The target is a bacterial zeta toxin domain-containing protein.

Target sequence: MPPSVVILAGPNGAGKSTAAPALLHGALDVDEFVNADVIARGLSAFDPESVAIAAGRVMLARLHELAEQRVSFAFETTLASRTFAPWLRDLSASGYAVHFVFLWLSSADLAVERVADRVRAGGHNVPVETIRRRYQAGVRNFFSLYEPVASTWRLYDGSRREPRLIARRLESQPLKIYDETVWAVVKRQGSI

Starting minibinder sequence: MDEEEIKKHMRVIYRVLKSGNLEALKGKEVMASLFFIVKLMQKDPDIEKLHRKLAKEVKKEEDQ

Modelled complex:
């Protein structure tokens, strides 16, 4: 079977880590789920102040290592960064199946609220302006940079307790839309 | 779960962090140790609490 990479995408606060087991549903025969926040927490237990940048670099090194081994793996990202796109294109050309699961939130305000709730529960903080910027960039970049690279993708509305499927595209098949109203909103956000 | 095995990996990580050469975190041995810890933390929230406790012990021992 060809190796797969699964990108669990969506804004800060979307609940990507909590939703991952249910959404990935046997997609990974893997302990190989790479998460920069967990890497950062592993490093910051020693209380070094500039580990966030190091965590990102370590994450990238790990992803390249797994790709060289041709194993299936998953990772989380807001897609605010444009840097994964050329690499995923190269992986696809080398035989990887590239799968996106995008967990969308109905507004940047909701993302801010979700992160604030997580911080109150002891979780990691992200500055409000960073949350808002990543919210917009992630939706935009998904349509302009990442969707063209995808073998398949699924877009979920993560605004409620359980993610609900908005739209999907299977390999070599037309787009299927499950919620036309929400899809129109997401597409409009992606055009800005 | 073996606390001393966890601390062994934590020493590898801490020695690199203490050196200040963050590029060395991409080294094969330290990456293996880091992802040993990360995978445990992803499986069990109680491991993250233990990791924080043991990190204080490792820092104290290594800084002597």
């Amino acid at each position: 079977m060809p190796p797969s990479v699964v990108i669990l995408a969506g804004p800060n606060g979307a609940g990507k880590s909590t939703a991952a087991p249910a959404l990935l549903h046997g997609a990974l025969d893997v302990d190989e789920f790479v998460n920069a926040d967990v890497i950062a927490r592993g490093l910051s237990a020693f209380d070094p102040e500039s580990v966030a940048i190091a965590a990102g670099r370590v994450m990238l090194a790990r992803l390249h290592e797994l790709a060289e081994q041709r194993v299936s793996f998953a990772f989380e990202t807001t897609l605010a960064s444009r840097t994964f796109a050329p690499w995923l294109r190269d992986l696809s050309a080398s035989g990887y199946a590239v799968h996106f699961v995008f967990l969308w939130l109905s507004s940047a305000d909701l993302a801010v609220e979700r992160v604030a709730d997580r911080v109150r529960a002891g979780g990691h903080n992200v500055p409000v302006e960073t949350i808002r910027r990543r919210y917009q960039a992630g939706v935009r970049n998904f349509f302009s940079l990442y969707e063209p690279v995808a073998s398949t993708w699924r877009l979920y509305d993560g605004s409620r307790r359980e993610p609900r499927l908005i739209a999907r595209r299977l390999e070599s098949q037309p787009l299927k839309i499950y919620d036309e109203t929400v899809w129109a909103v997401v597409k409009r956000q992606g055009s800005i | 779960m073996d606390e001393e095995e966890i601390k062994k990996h934590m020493r590898v990580i801490y020695r690199v962090l203490k050196s200040g050469n963050l590029e060395a975190l991409k080294g094969k041995e330290v990456m293996a140790s880091l992802f040993f810890i990360v995978k445990l933390m992803q499986k069990d929230p109680d491991i993250e609490k233990l990791h924080r406790k043991l990190a204080k012990e490792v820092k104290k021992e290594e800084d002597q």

Every structure and every verdict on binding below came from a computed prediction of the interface, not from a measurement.

## Design 1: Position 17

The mutation L17→F replaced a leucine in the binder's first helix that lay against the target's L43, F46 and P48. The ranking was essentially unchanged, and the starting sequence remained the best design so far. The phenylalanine still met L43 and F46 but touched D47 in place of P48. One hydrophobic side chain seemed to serve about as well as the other.

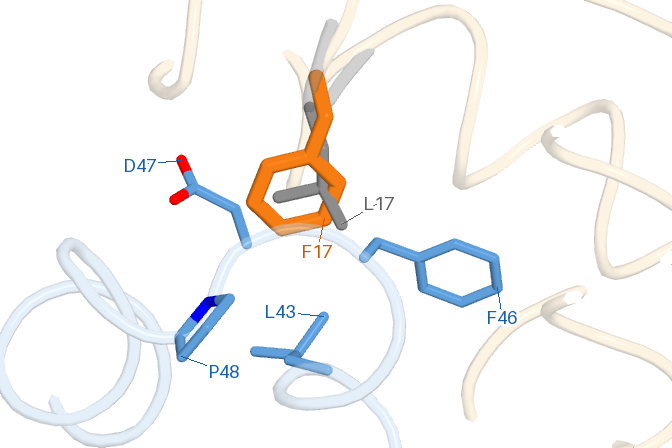
L17→F beside the target's L43, F46, D47 and P48, with the old side chain in gray, the new one in orange and target residues in blue. Only one of the repeated predictions is pictured each time, with dashes for its possible hydrogen bonds; a bond that most other predictions lack is treated as absent in the text.

## Design 2: Positions 17 and 35

L17→I + F35→Y combined another change at that leucine with one in the third helix, where F35 rested on the target's I39, V58 and R62. This design ranked lower and was dropped. I17 no longer reached the target's L43, and Y35 lost V58. Either the branched isoleucine or the added hydroxyl may have fitted this largely nonpolar surface poorly.

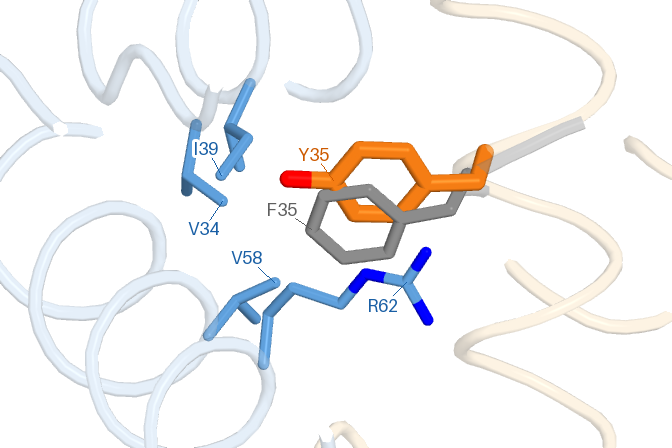
F35→Y with the target's V34, I39, V58 and R62.

## Design 3: Positions 13 and 23

In I13→K + E23→Q, the first-helix isoleucine had touched the target's F46, and the second-helix glutamate had formed a salt bridge with the target's R57. The modelled interface deteriorated severely, and neither mutation was kept. No reliable binding arrangement emerged. Placing a charge in a hydrophobic cluster and neutralizing a salt bridge were both plausible causes.

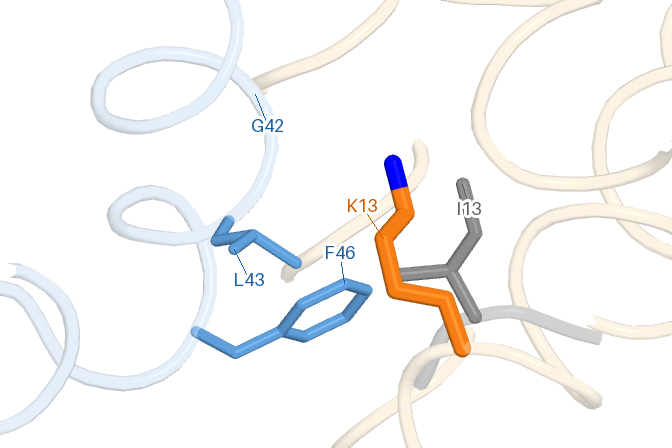
I13→K near the target's G42, L43 and F46.

## Design 4: Positions 17 and 59

L17→F + K59→M paired the earlier phenylalanine with a mutation in the fourth helix, where K59 lay against the target's F46 and hydrogen-bonded to its backbone. The modelled interface improved, making this the best design so far. F17 made the same contacts as before, while M59 stayed against F46 without the hydrogen bond. Since L17→F alone had been neutral, the gain probably came from methionine, alone or together with F17. Its uncharged, flexible chain would suit an aromatic neighbor.

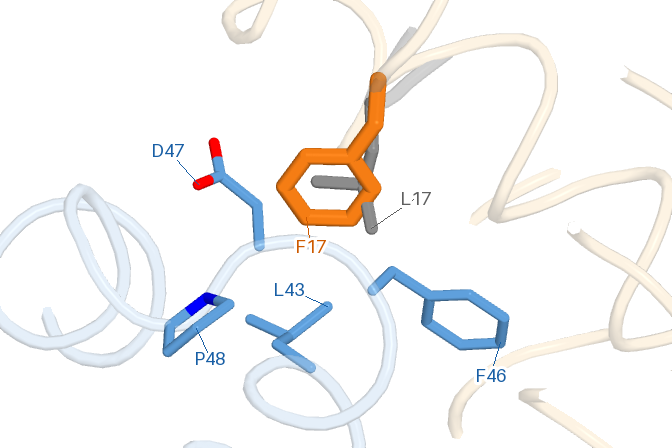
L17→F with the target's L43, F46, D47 and P48.

## Design 5: Positions 10 and 35

M10→L + F35→V altered a first-helix contact with the target's F46 and the ring spanning the target's I39, V58 and R62. The design ranked far lower and was set aside. L10 still touched F46, but V35 reached only R62. The binder's M31 and L34 picked up contacts with V58, evidently without making up the loss. Valine was probably too short, although L10 may have shared the blame.

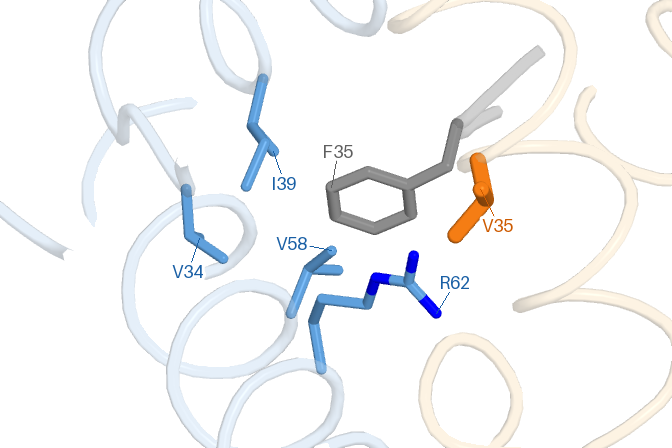
F35→V among the target's V34, I39, V58 and R62.

## Design 6: Positions 31 and 35

M31→K + F35→R put two positive charges on the third helix. M31 had lain across the target's A61 and R62, next to the patch covered by F35. A steep deterioration of the modelled interface followed, and both mutations were discarded. K31 only grazed the target's E65. R35 formed a salt bridge with E65, but lost I39 and V58 and sat close to the positive R62. The new ion pair apparently could not offset the repulsion and the lost hydrophobic contact.

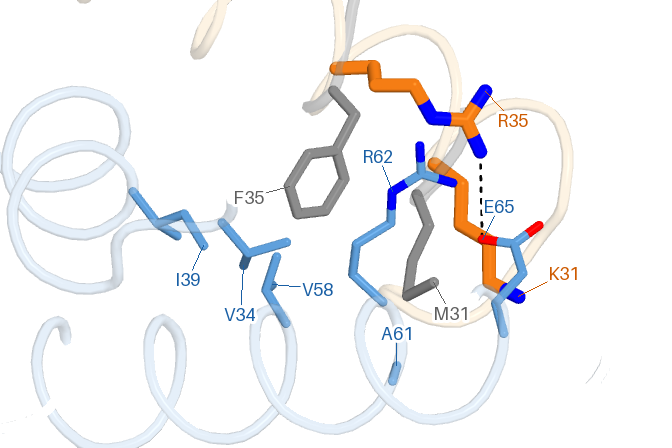
M31→K + F35→R facing the target's V34, I39, V58, A61, R62 and E65.

## Design 7: Positions 34 and 51

L34→F + H51→W enlarged two side chains. In the third helix, L34 had touched the target's L43; in the fourth, H51 had rested on the target's G42 and hydrogen-bonded to its backbone. This pair ranked higher and was carried forward. F34 spread over the target's I39, G42, L43 and V58, while W51 kept the hydrogen bond and reached F46. The binder's R52 also gained hydrogen bonds to the target's S44 and the backbone of R41, though the binder's V38 and M41 lost some contact. Either ring could have helped by covering more nonpolar surface.

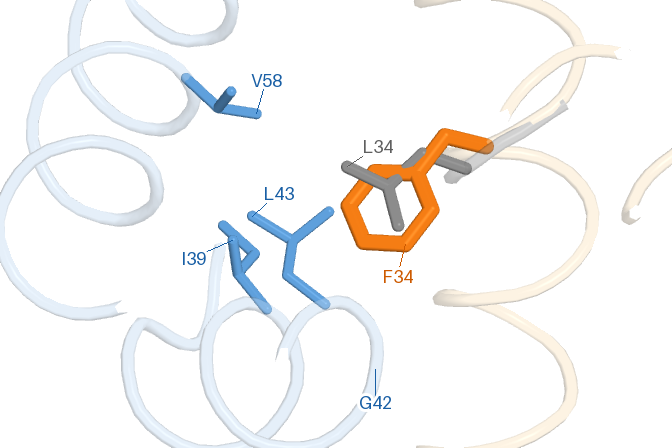
L34→F against the target's I39, G42, L43 and V58.

## Design 8: Position 10

M10→A trimmed the methionine beside the target's F46 to a methyl group. The modelled interface improved, and this became the best design so far. Alanine still touched F46 and no other contacts changed, so they did not explain the gain. The small, helix-favoring residue may have eased crowding around the ring.

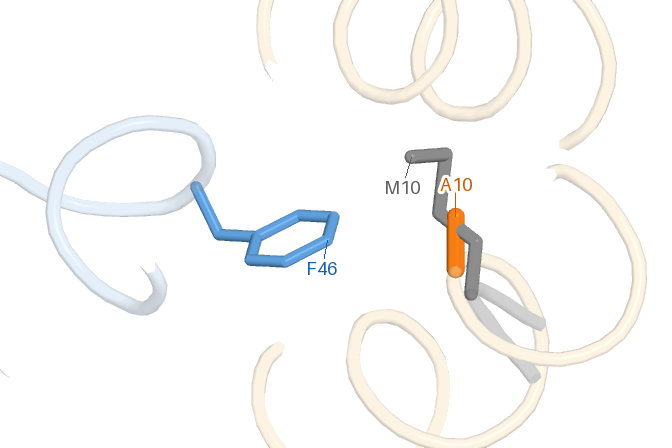
M10→A next to the target's F46.

## Design 9: Position 34

F34→L restored the original leucine where phenylalanine had covered the target's I39, G42, L43 and V58. The ranking hardly moved, and F34 was retained. L34 touched only L43, but the binder's V38 regained the target's I39, and M41 regained the target's R41 and G42. These neighbors seemed to compensate, which suggested that H51→W had supplied most of the gain in design 7.

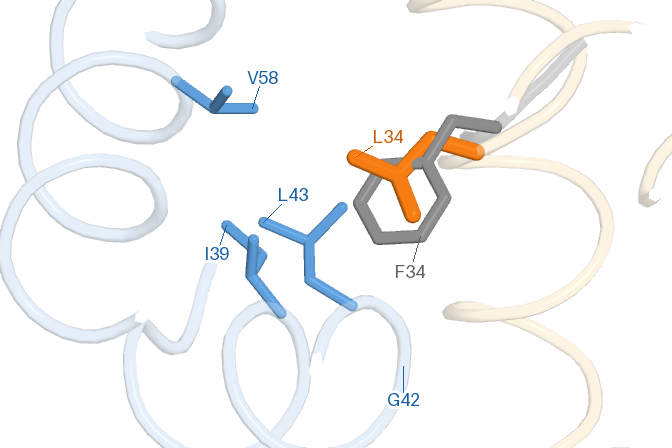
F34→L with the target's I39, G42, L43 and V58.

## Design 10: Positions 23 and 34

E23→W + F34→M replaced the glutamate paired with the target's R57 and the ring centered among I39, G42, L43 and V58. The result ranked lower and was not kept. W23 lay against R57 but could form no salt bridge. M34 held L43 and V58, and the binder's V38 and M41 recovered contacts as they had with leucine. Because leucine had been tolerated, the missing charge at position 23 was the likelier cause.

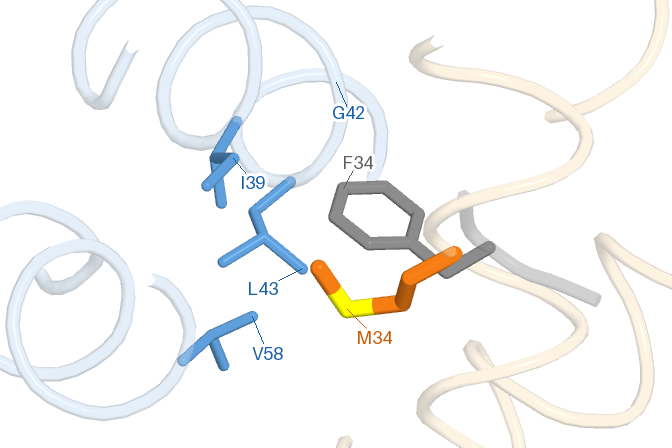
F34→M beside the target's I39, G42, L43 and V58.

## Design 11: Positions 42 and 48

Q42→N + E48→A shortened two polar residues. In the third helix, Q42 had hydrogen-bonded to the backbone of the target's F33 and touched the target's V38. In the fourth, E48 had formed a salt bridge with the target's R41. The modelled interface deteriorated sharply, and the pair was rejected. N42 bonded to R41 instead, and A48 made no lasting contact. The whole binder shifted, also losing the salt bridge from its E23 to R57. One or both original residues had probably helped hold it in register.

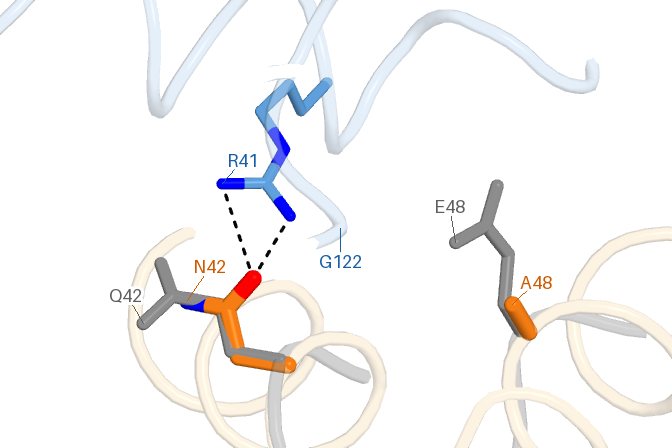
Q42→N + E48→A with the target's R41 and G122, the old binder overlaid on the new pose.

## Design 12: Positions 34 and 35

F34→I + F35→N removed both adjacent rings, which together had covered the target's I39, G42, L43, V58 and R62. This design ranked lower, so both phenylalanines stayed. I34 retained L43 and V58, whereas N35 touched only R62. Position 34 had already accepted an aliphatic residue, so the short, polar asparagine was the stronger suspect.

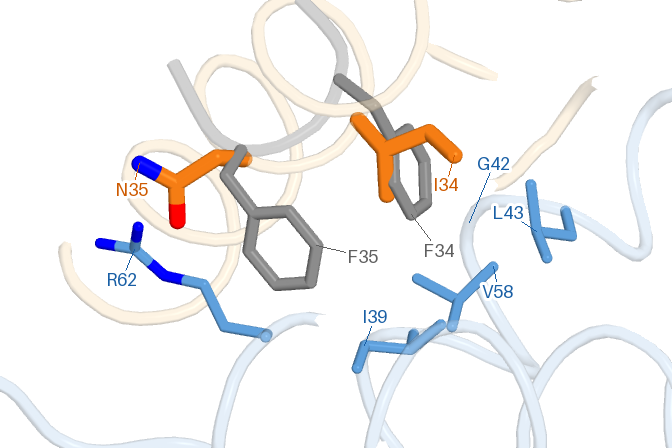
F34→I + F35→N opposite the target's I39, G42, L43, V58 and R62.

## Design 13: Position 22

L22→N changed a second-helix leucine that only brushed the target's S50. The modelled interface deteriorated, and leucine was kept. N22 made glancing contact with the target's R57, and the neighboring E23 lost its salt bridge to that arginine. Leucine may have mattered indirectly, by steadying the helix that presented the glutamate.

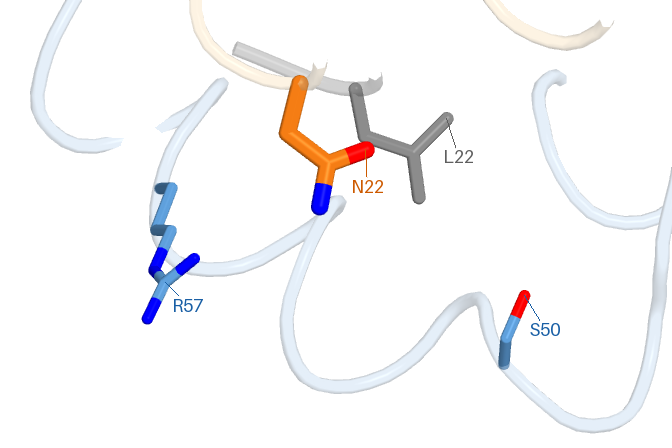
L22→N near the target's S50 and R57.

## Design 14: Positions 10 and 39

A10→W + K39→Y altered the alanine against the target's F46 and a third-helix lysine that paired with the target's E32 while lying near the like-charged R62. The design ranked much lower and was abandoned. The prediction could not place the binder with confidence. Tryptophan may have crowded a site where alanine had been favored, and tyrosine could not replace the salt bridge; the two effects could not be separated.

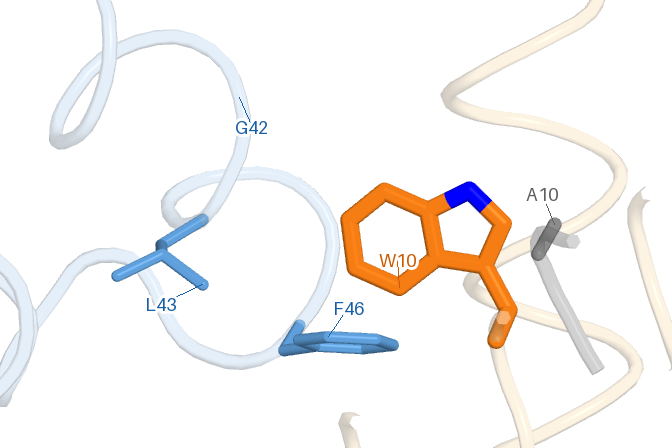
A10→W near the target's G42, L43 and F46.

## Design 15: Positions 25 and 31

L25→T + M31→N substituted smaller polar residues for a second-helix leucine on the target's V58 and the methionine over the target's A61 and R62. The modelled interface deteriorated greatly, leaving the best design so far unchanged. T25 only skimmed R57 and A61, N31 scarcely reached A61, and the binder's K26 lost A61 too. Hydrophobic cover over this target helix appeared to be important.

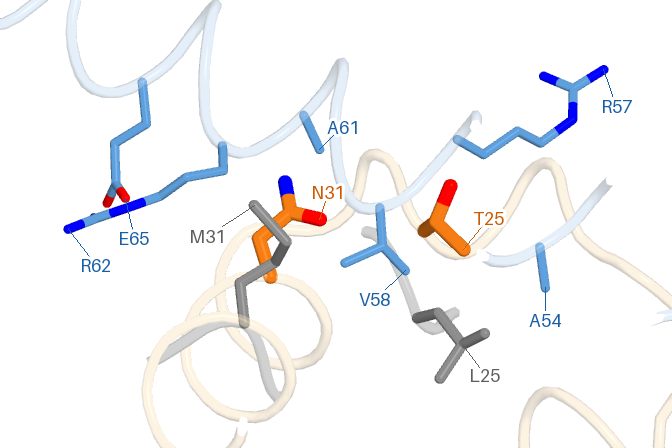
L25→T + M31→N along the target's A54, R57, V58, A61, R62 and E65.

## Design 16: Positions 10 and 48

A10→I + E48→Q enlarged the residue beside the target's F46 and neutralized the glutamate paired with the target's R41. The design fell far lower in the ranking and was not adopted. I10 still touched F46, and Q48 made a hydrogen bond to R41 in place of the salt bridge. The binder's Q42 gained a hydrogen bond to the backbone of the target's N35. Loss of the charge, crowding by isoleucine or both could have caused the drop.

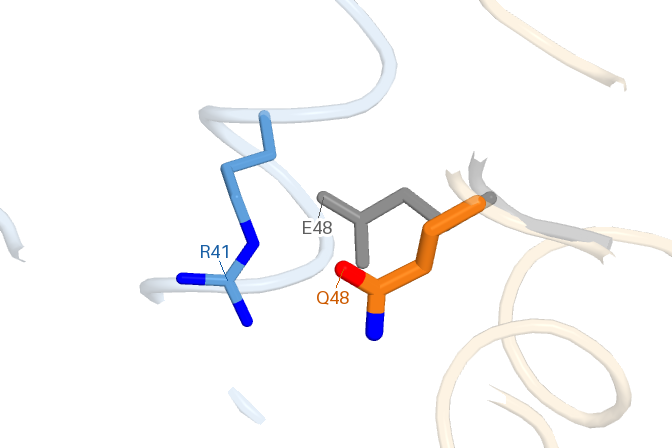
E48→Q with the target's R41.

## What the predictions favor

Design 8 was the best overall. It carried M10→A + L17→F + L34→F + H51→W + K59→M and ranked far higher than the start, with a confidently predicted interface.

Its sequence: MDEEEIKKHARVIYRVFKSGNLEALKGKEVMASFFFIVKLMQKDPDIEKLWRKLAKEVMKEEDQ

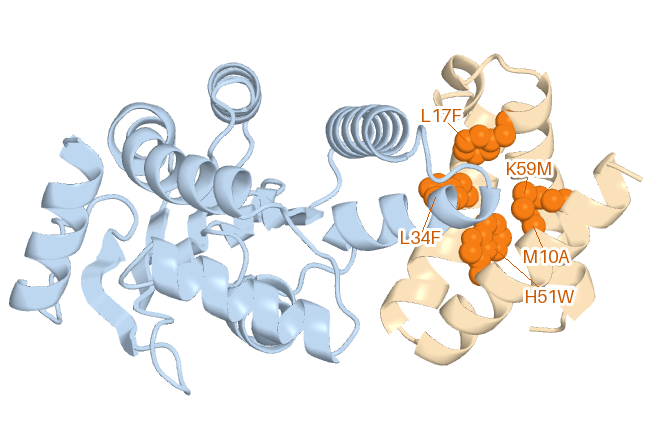
The whole final complex, with the target in pale blue, the binder in pale orange and side chains that differ from the start as orange spheres.

The predictions favored a nonpolar enclosure for the target's F46, built from the binder's A10, I13, Y14, F17, W51, A55 and M59. Position 10 did best when small, position 17 accepted leucine or phenylalanine, and tryptophan at 51 and methionine at 59 were the likely gains.

Over the target's I39, L43, V58, A61 and R62, they favored hydrophobic side chains at binder positions 25, 31, 34 and 35. Leucine and phenylalanine served equally at 34. Every design that replaced F35 ranked lower, though each carried a second mutation.

Around these patches, the favored designs kept salt bridges from the binder's E23, K39 and E48 to the target's R57, E32 and R41, respectively. They also kept Q42 bonded to the backbone of the target's F33, and leucine at binder position 22. Much of this evidence came from paired mutations, but it argued against neutralizing those charges, adding bulk at position 10, placing short or polar residues on the hydrophobic patches, and bringing further positive charge near the target's R62.